Side-chain changes in a minibinder against a bacterial MbtH family protein

Target, an MbtH family protein: MENTDTGEGVEDAYFVVVNDEEQHSIWAAGRPVPDGWRTVGEARDKAACLAYIEEHWTDMRPKSVRDALAASGGHHA

Starting binder, 92 residues: SNNSYKYPKIARAAMKLISEIRRAVKKAKISEKSRRLNLQRLIAMRGLAQIAQKDKDGRDTLLEVAEDFERDVKDVPELGKLAKRLRELIKQ

Structure prediction before any mutation:
Amino acid sequence: MENTDTGEGVEDAYFVVVNDEEQHSIWAAGRPVPDGWRTVGEARDKAACLAYIEEHWTDMRPKSVRDALAASGGHHA
Amino acid sequence: SNNSYKYPKIARAAMKLISEIRRAVKKAKISEKSRRLNLQRLIAMRGLAQIAQKDKDGRDTLLEVAEDFERDVKDVPELGKLAKRLRELIKQ
């Protein structure tokens, strides 16, 4: 039985994707990126994408909630 | 929407179950490597569930990661049942 070397790297092709709420996920390369999401960085394997998310998405609150809390905590002079 | 998909309802149910599973993973008797990886998967699945509300490729990707999770935890009693429940919910 011959080793198949066709399709090497296919399993490794994911992007980190981020939306306007700064929420993160992963997305298979070669599929259209969903509306409201954009890719971050280069394609990488699934595990690398997951590690990126753990490192960079440390405040899981949606951005709109964070912004509202910051505004309500501001002092009007 | 004209399609009457049940994905928004299913996706919201999946997000709730994912939150419950996160708590179970934090408490489970598993290695720290497994805990870190599976918490990462659960975070990604939450984002994928949001995408899946409107995008069938999002549902397919969500299912793939849920299957990765189930494969890793199928022999952990407190997690295996939850992982199976999550996969079955997503496949609806």

The target's site comprised strands bearing Tyr14, Ser25 and Trp27, loops bearing Arg31, Pro34, Trp37, Trp57 and Met60, and a helix presenting Lys46, Leu50 and Glu54. The binder met it mainly with helices 2 and 3. All structures, and all verdicts on whether binding rose, fell or held, were computed rather than measured. Every mutation below was in the binder, and each trial was compared with the template, the best design up to then.

Trial 1 combined p.Gln40Ala and p.Ile51Phe and came out far behind in the prediction. Gln40 had hydrogen-bonded to target Glu54, and Ile51 had nestled against target Trp27, Pro34 and Trp37. The variant could not be placed reliably, so lost reach at 40 and crowding at 51 remained conjectures.

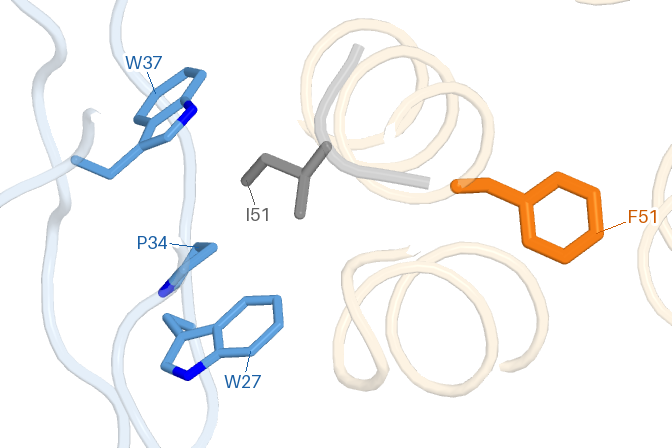
p.Ile51Phe overlaid on the earlier pose near target Trp27, Pro34 and Trp37, with the old side chain gray, the new orange and the target blue. Throughout, dashed lines are the polar contacts of just the one model drawn; the discussion ignores those that don't recur across predictions.

Trial 2, with p.Leu37Met, p.Gln40Met and p.Asp57Asn, ranked higher and became the template. Met40 gave up the hydrogen bond but added target Ile53 to its contacts with Leu50 and Glu54. Binder Asn57 stayed against target Trp27 and Arg31 without the former salt bridge, while residue 37 still only grazed target Leu50. A flexible, nonpolar methionine at 40 plausibly suited the target helix, although no mutation was tested alone.

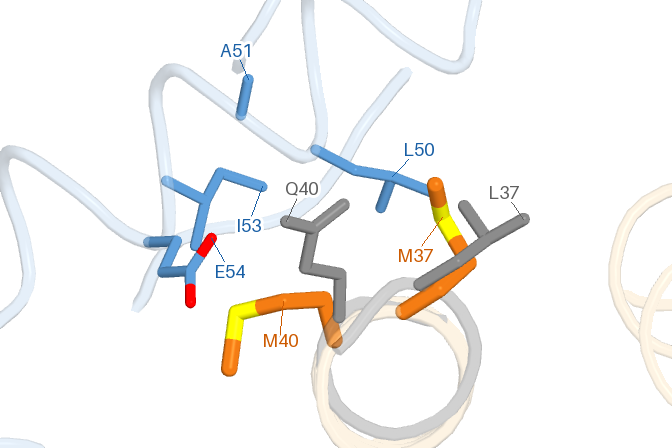
p.Gln40Met and p.Leu37Met beside target Leu50, Ile53 and Glu54.

The predicted effect of trial 3, p.Arg36Met with p.Arg41Lys, was strongly negative. Met36 still touched target Glu54 but could not form arginine's salt bridge. Lys41 made closer contact with target Leu50, so the missing charge pair seemed the likelier cause.

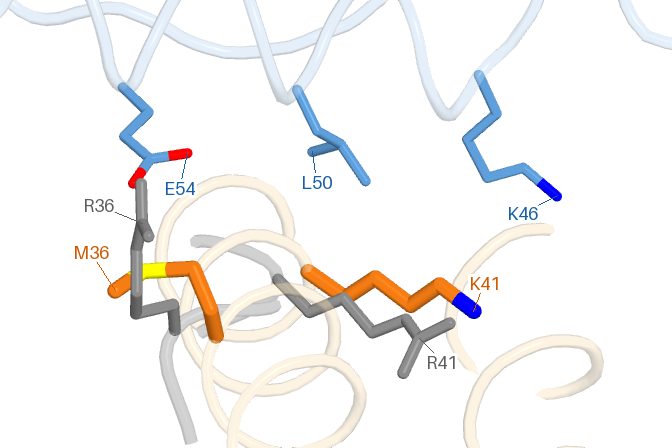
p.Arg36Met and p.Arg41Lys with target Lys46, Leu50 and Glu54.

In trial 4, p.Gly58Glu and p.Thr61Ile scored far below the template. Both residues had made only glancing contacts; now Glu58 met target Trp27 and Ile61 met target Arg31. The binder shifted, and its Leu48 and Asn57 left Trp27, suggesting that added bulk had pushed it out of place.

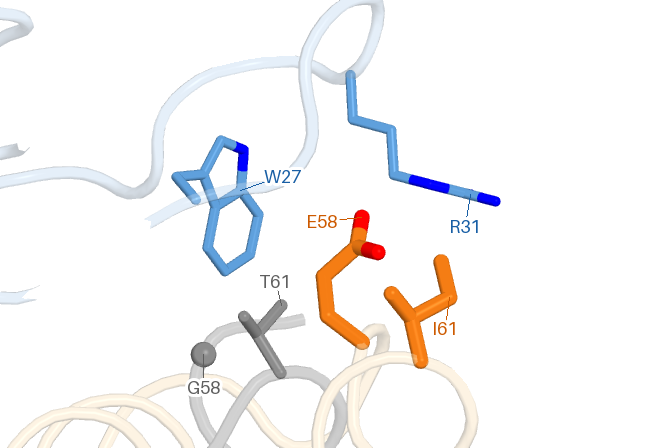
p.Thr61Ile and p.Gly58Glu near target Trp27 and Arg31, with the old binder overlaid on the new pose.

Trial 5 introduced p.Met37Arg, p.Asn38His and p.Gly47Val, a set predicted to be tolerated, and the template stayed. Val47 rested against target Ser25 and Trp37, which glycine had hardly reached. Binder Arg37 lost a faint contact with target Leu50, and residue 38 remained unengaged. A gain and a loss may have cancelled.

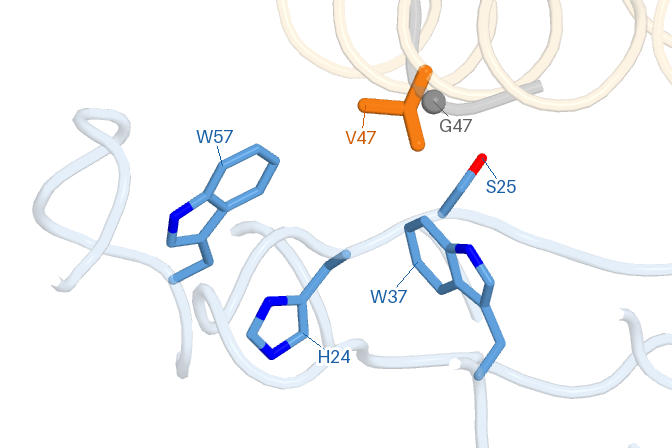
p.Gly47Val among target His24, Ser25, Trp37 and Trp57.

With p.Arg36Lys, p.Met40Arg and p.Lys84Arg, trial 6 ranked lower. The salt bridge to target Glu54 passed from residue 36 to Arg40, which no longer contacted target Ile53. Residue 84 had no lasting contact either way. Relocating the charge apparently did not replace the pairing of arginine at 36 with methionine at 40.

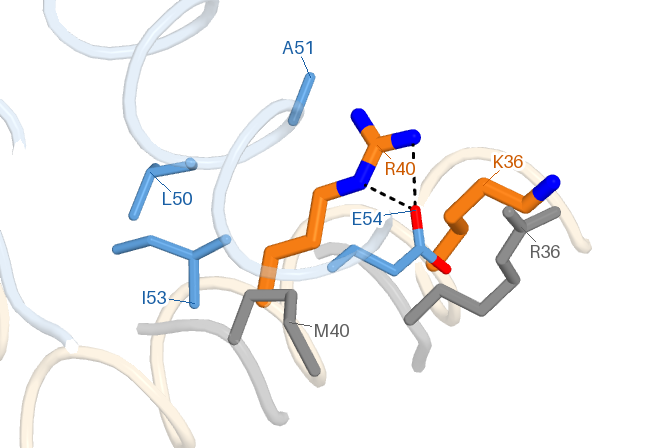
p.Met40Arg and p.Arg36Lys facing target Leu50, Ala51, Ile53 and Glu54.

Trial 7 paired p.Gly47Val with p.Asp72Glu, came out ahead in the prediction, and supplied the new template. Valine now lay against target Ser25, Trp37 and Trp57, whereas residue 72 made no consistent contact before or after. Filling the space beside two tryptophans with a small hydrophobic group was the likelier benefit, though trial 5 showed that it did not guarantee a gain.

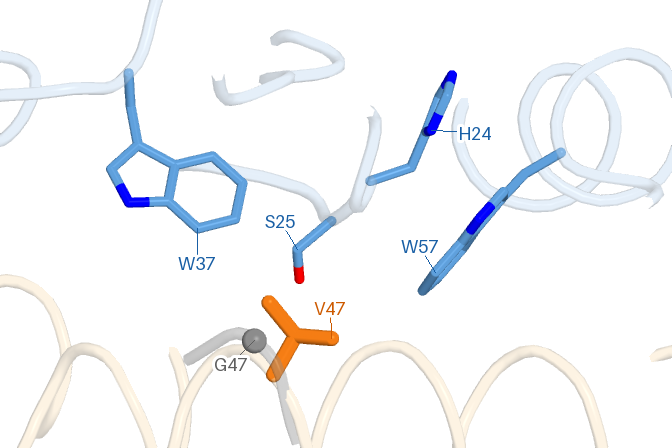
p.Gly47Val beside target Ser25, Trp37 and Trp57.

The mutations of trial 8, p.Met40Tyr, p.Arg41Gln and p.Asp68Leu, were predicted to be severely damaging. In the template, Met40 and Arg41 had covered target Leu50, and Asp68 had paired with target Lys46. Leucine could not supply that charge, but no dependable pose emerged to show what had happened.

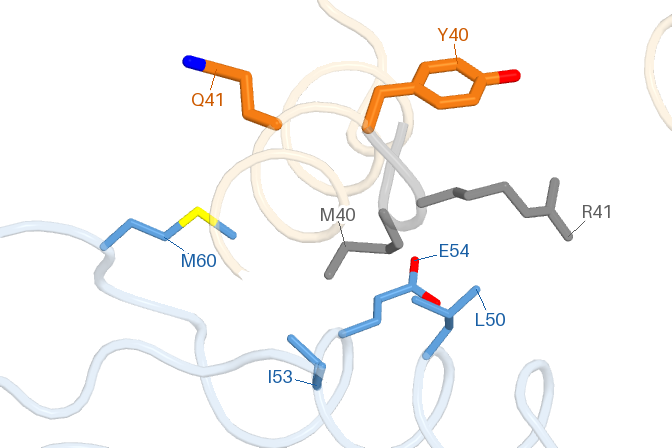
p.Met40Tyr and p.Arg41Gln overlaid on the earlier pose near target Leu50, Ile53, Glu54 and Met60.

Trial 9, carrying p.Met37Glu, p.Met40Ser and p.Glu64Tyr, ranked much lower. Glu37 left target Leu50, and the short Ser40 scarcely reached the target helix. Tyr64 exchanged a hydrogen bond with target Tyr14 for one with Arg31. Stripping both methionines from a hydrophobic patch probably outweighed that new contact.

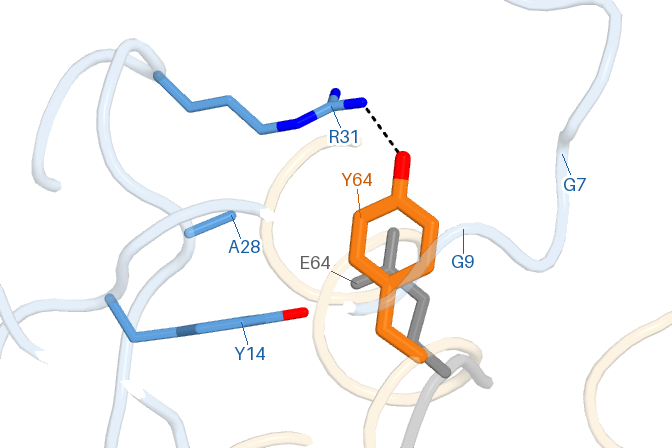
p.Glu64Tyr near target Tyr14, Ala28 and Arg31.

For p.Arg41Ala and p.Ala44Arg in trial 10, the predicted effect was sharply negative. Ala44 had made a backbone hydrogen bond to target Ser25; Arg44 leaned on target Leu50 instead. Ala41, Met37 and Met40 all lost touch with Leu50, as though the long arginine had wedged the surfaces apart.

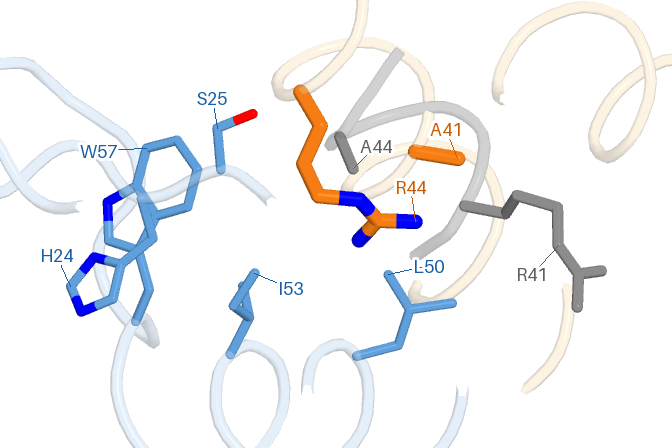
p.Ala44Arg and p.Arg41Ala with target Ser25, Leu50, Ile53 and Trp57.

Trial 11 joined p.Val47Tyr to p.Asp60Asn and fell far behind in the prediction. Tyr47 kept both target tryptophans but traded Ser25 for Gln23, and neutral Asn60 lost the binder's salt bridge to target Arg31. An oversized ring, the lost charge, or both could have been responsible.

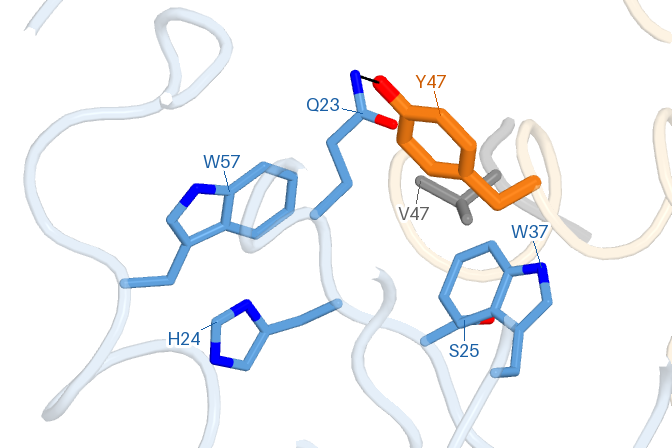
p.Val47Tyr among target Gln23, Ser25, Trp37 and Trp57.

Trial 12 made p.Asn38Leu, p.Met40His and p.Thr61Val, and scored well below the template. His40 retained target Ile53 and Glu54 but lost Leu50, as did binder Met37. Residue 38 stayed unengaged, and Val61 touched target Trp27 as threonine had. Poorer coverage of Leu50 offered the most visible explanation.

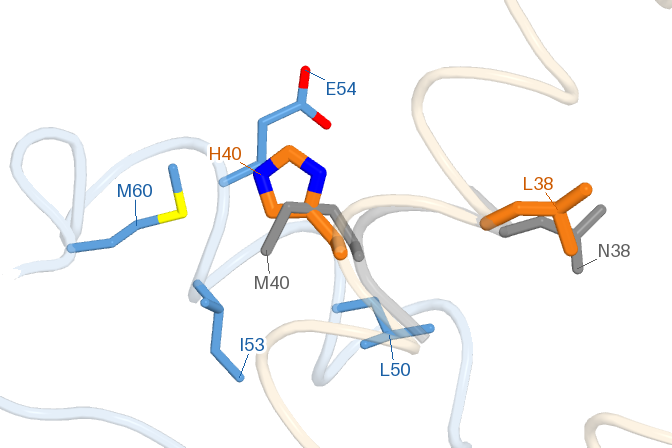
p.Met40His and p.Asn38Leu near target Leu50, Ile53, Glu54 and Met60.

In trial 13, p.Tyr5Lys, p.Arg41Phe and p.Thr61Gln ranked lower. Residue 5 had no lasting contact, Phe41 added target Lys46 to Leu50, and Gln61 gained a hydrogen bond to the backbone of target Ala28. However, binder Asn57 and Asp60 lost their packing with target Arg31, and Met37 left Leu50. The larger side chains may have gained contacts at their neighbors' expense.

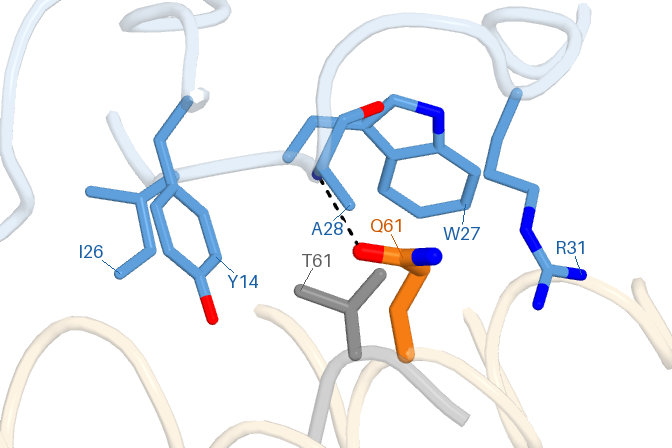
p.Thr61Gln with target Trp27, Ala28 and Arg31.

Trial 14 brought p.Lys16Ala, p.Arg41Glu and p.Ile43Glu, which together were predicted to be advantageous and were carried forward. Glu41 kept target Leu50 and formed a salt bridge with target Lys46, which arginine's like charge would have repelled. Glu43 lay against target Trp57 and Met60 as isoleucine had, and residue 16 remained unengaged. Binder Thr61 also gained a hydrogen bond to the target's Ala28 backbone. The charge reversal at 41 was a plausible but unisolated cause.

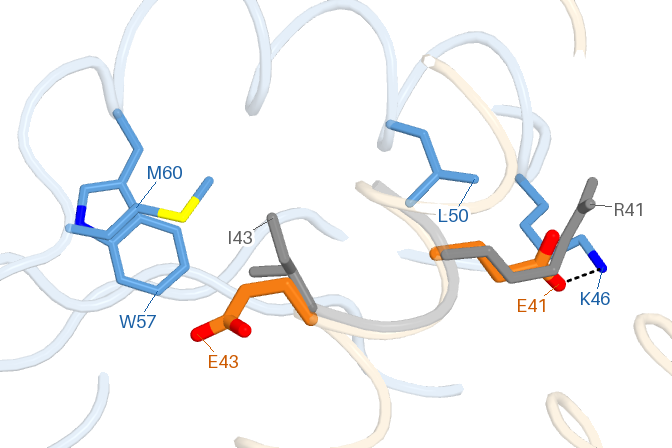
p.Arg41Glu and p.Ile43Glu with target Lys46, Leu50, Trp57 and Met60.

Trial 15, comprising p.Met40Val, p.Glu43Tyr and p.Glu72Met, ranked far lower. The shorter Val40 no longer reached target Met60, and Tyr43 lost target Trp57. Glu72 had by now formed a salt bridge with target Lys46, which methionine abolished. Any of these losses could have contributed.

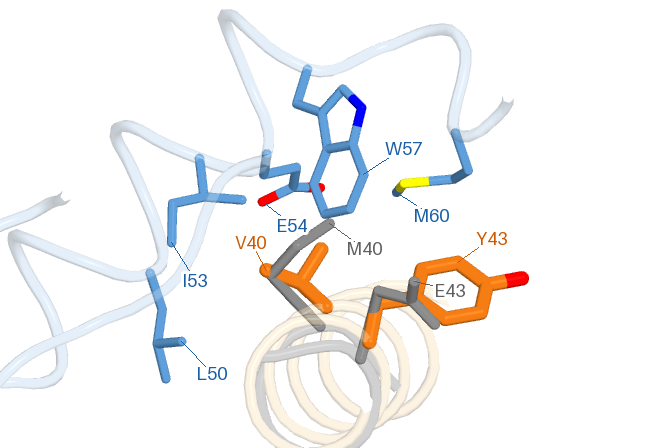
p.Met40Val and p.Glu43Tyr near target Leu50, Ile53, Trp57 and Met60.

The prediction for trial 16, p.Gly58Ala with p.Thr61Met, was strongly negative. Ala58 pressed on target Trp27, and Met61 spread onto target Tyr14 and Arg31 but forfeited the Ala28 hydrogen bond. Binder Ile51 left Trp27, while Asn57 and Asp60 lost packing with Arg31. As in trial 4, enlarging both residues seemed to displace their neighbors.

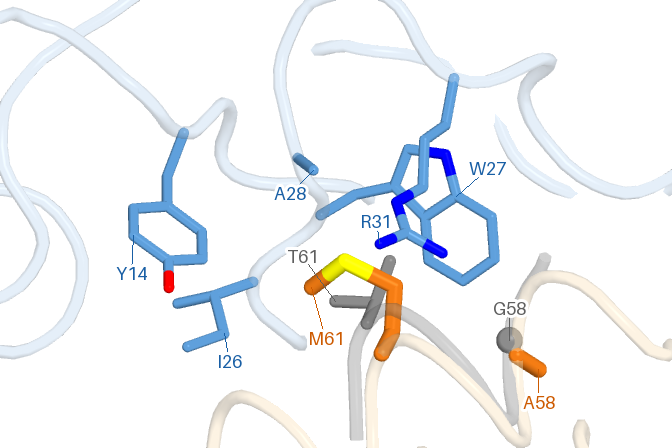
p.Thr61Met and p.Gly58Ala against target Tyr14, Trp27, Ala28 and Arg31.

Trial 17 used p.Leu48Ile, p.Asp55Glu and p.Glu72Asp and came out behind in the prediction. Ile48 only brushed target Trp27, on which leucine had rested, and binder Asn57 and Thr61 lost their respective contacts with target Trp27 and Ala28. Glu55 reached target Pro34, and Asp72 preserved the bridge to target Lys46. Isoleucine's branching near the backbone may therefore have been the poor fit.

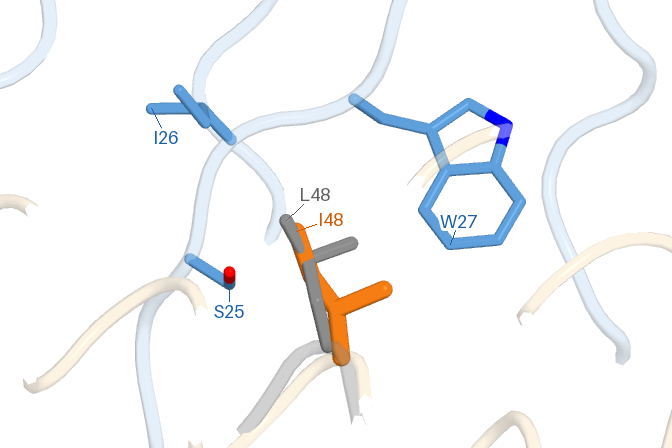
p.Leu48Ile beside target Ser25, Ile26 and Trp27.

The best design overall came from trial 14. It ranked far above the start, with a confidently predicted interface, and carried p.Lys16Ala, p.Leu37Met, p.Gln40Met, p.Arg41Glu, p.Ile43Glu, p.Gly47Val, p.Asp57Asn and p.Asp72Glu.

Final binder: SNNSYKYPKIARAAMALISEIRRAVKKAKISEKSRRMNLMELEAMRVLAQIAQKDKNGRDTLLEVAEDFEREVKDVPELGKLAKRLRELIKQ

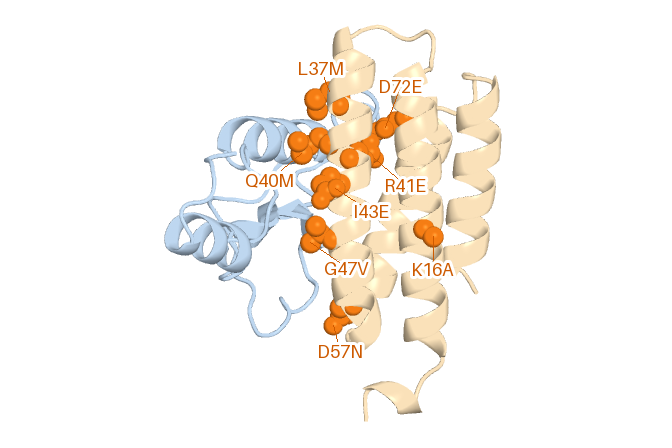
The final complex, with the target pale blue, the binder pale orange and side chains differing from the start as orange spheres.

Because the mutations came in groups, the lessons were inferences. The predictions favored flexible hydrophobic cover for the target's Leu50 and Ile53, supplied chiefly by binder Met40 with Met37 alongside. Around the target's tryptophans they favored moderately sized aliphatic residues, namely binder Val47, Leu48 and Ile51, with Glu43 also accommodated. They favored complementary charges as well: binder Arg36 for target Glu54, acids at 41, 68 and 72 for target Lys46, and acids at 60 and 64 for target Arg31.

Where the chains approached closely, the predictions favored small binder residues: Ala44, Gly58 and the hydrogen-bonding Thr61. The changes to avoid, on this computed evidence, were added bulk at those positions, aromatic rings at 47 or 51, short, charged or ring-bearing replacements for Met40, and removal of the charges at 36, 60, 68 or 72.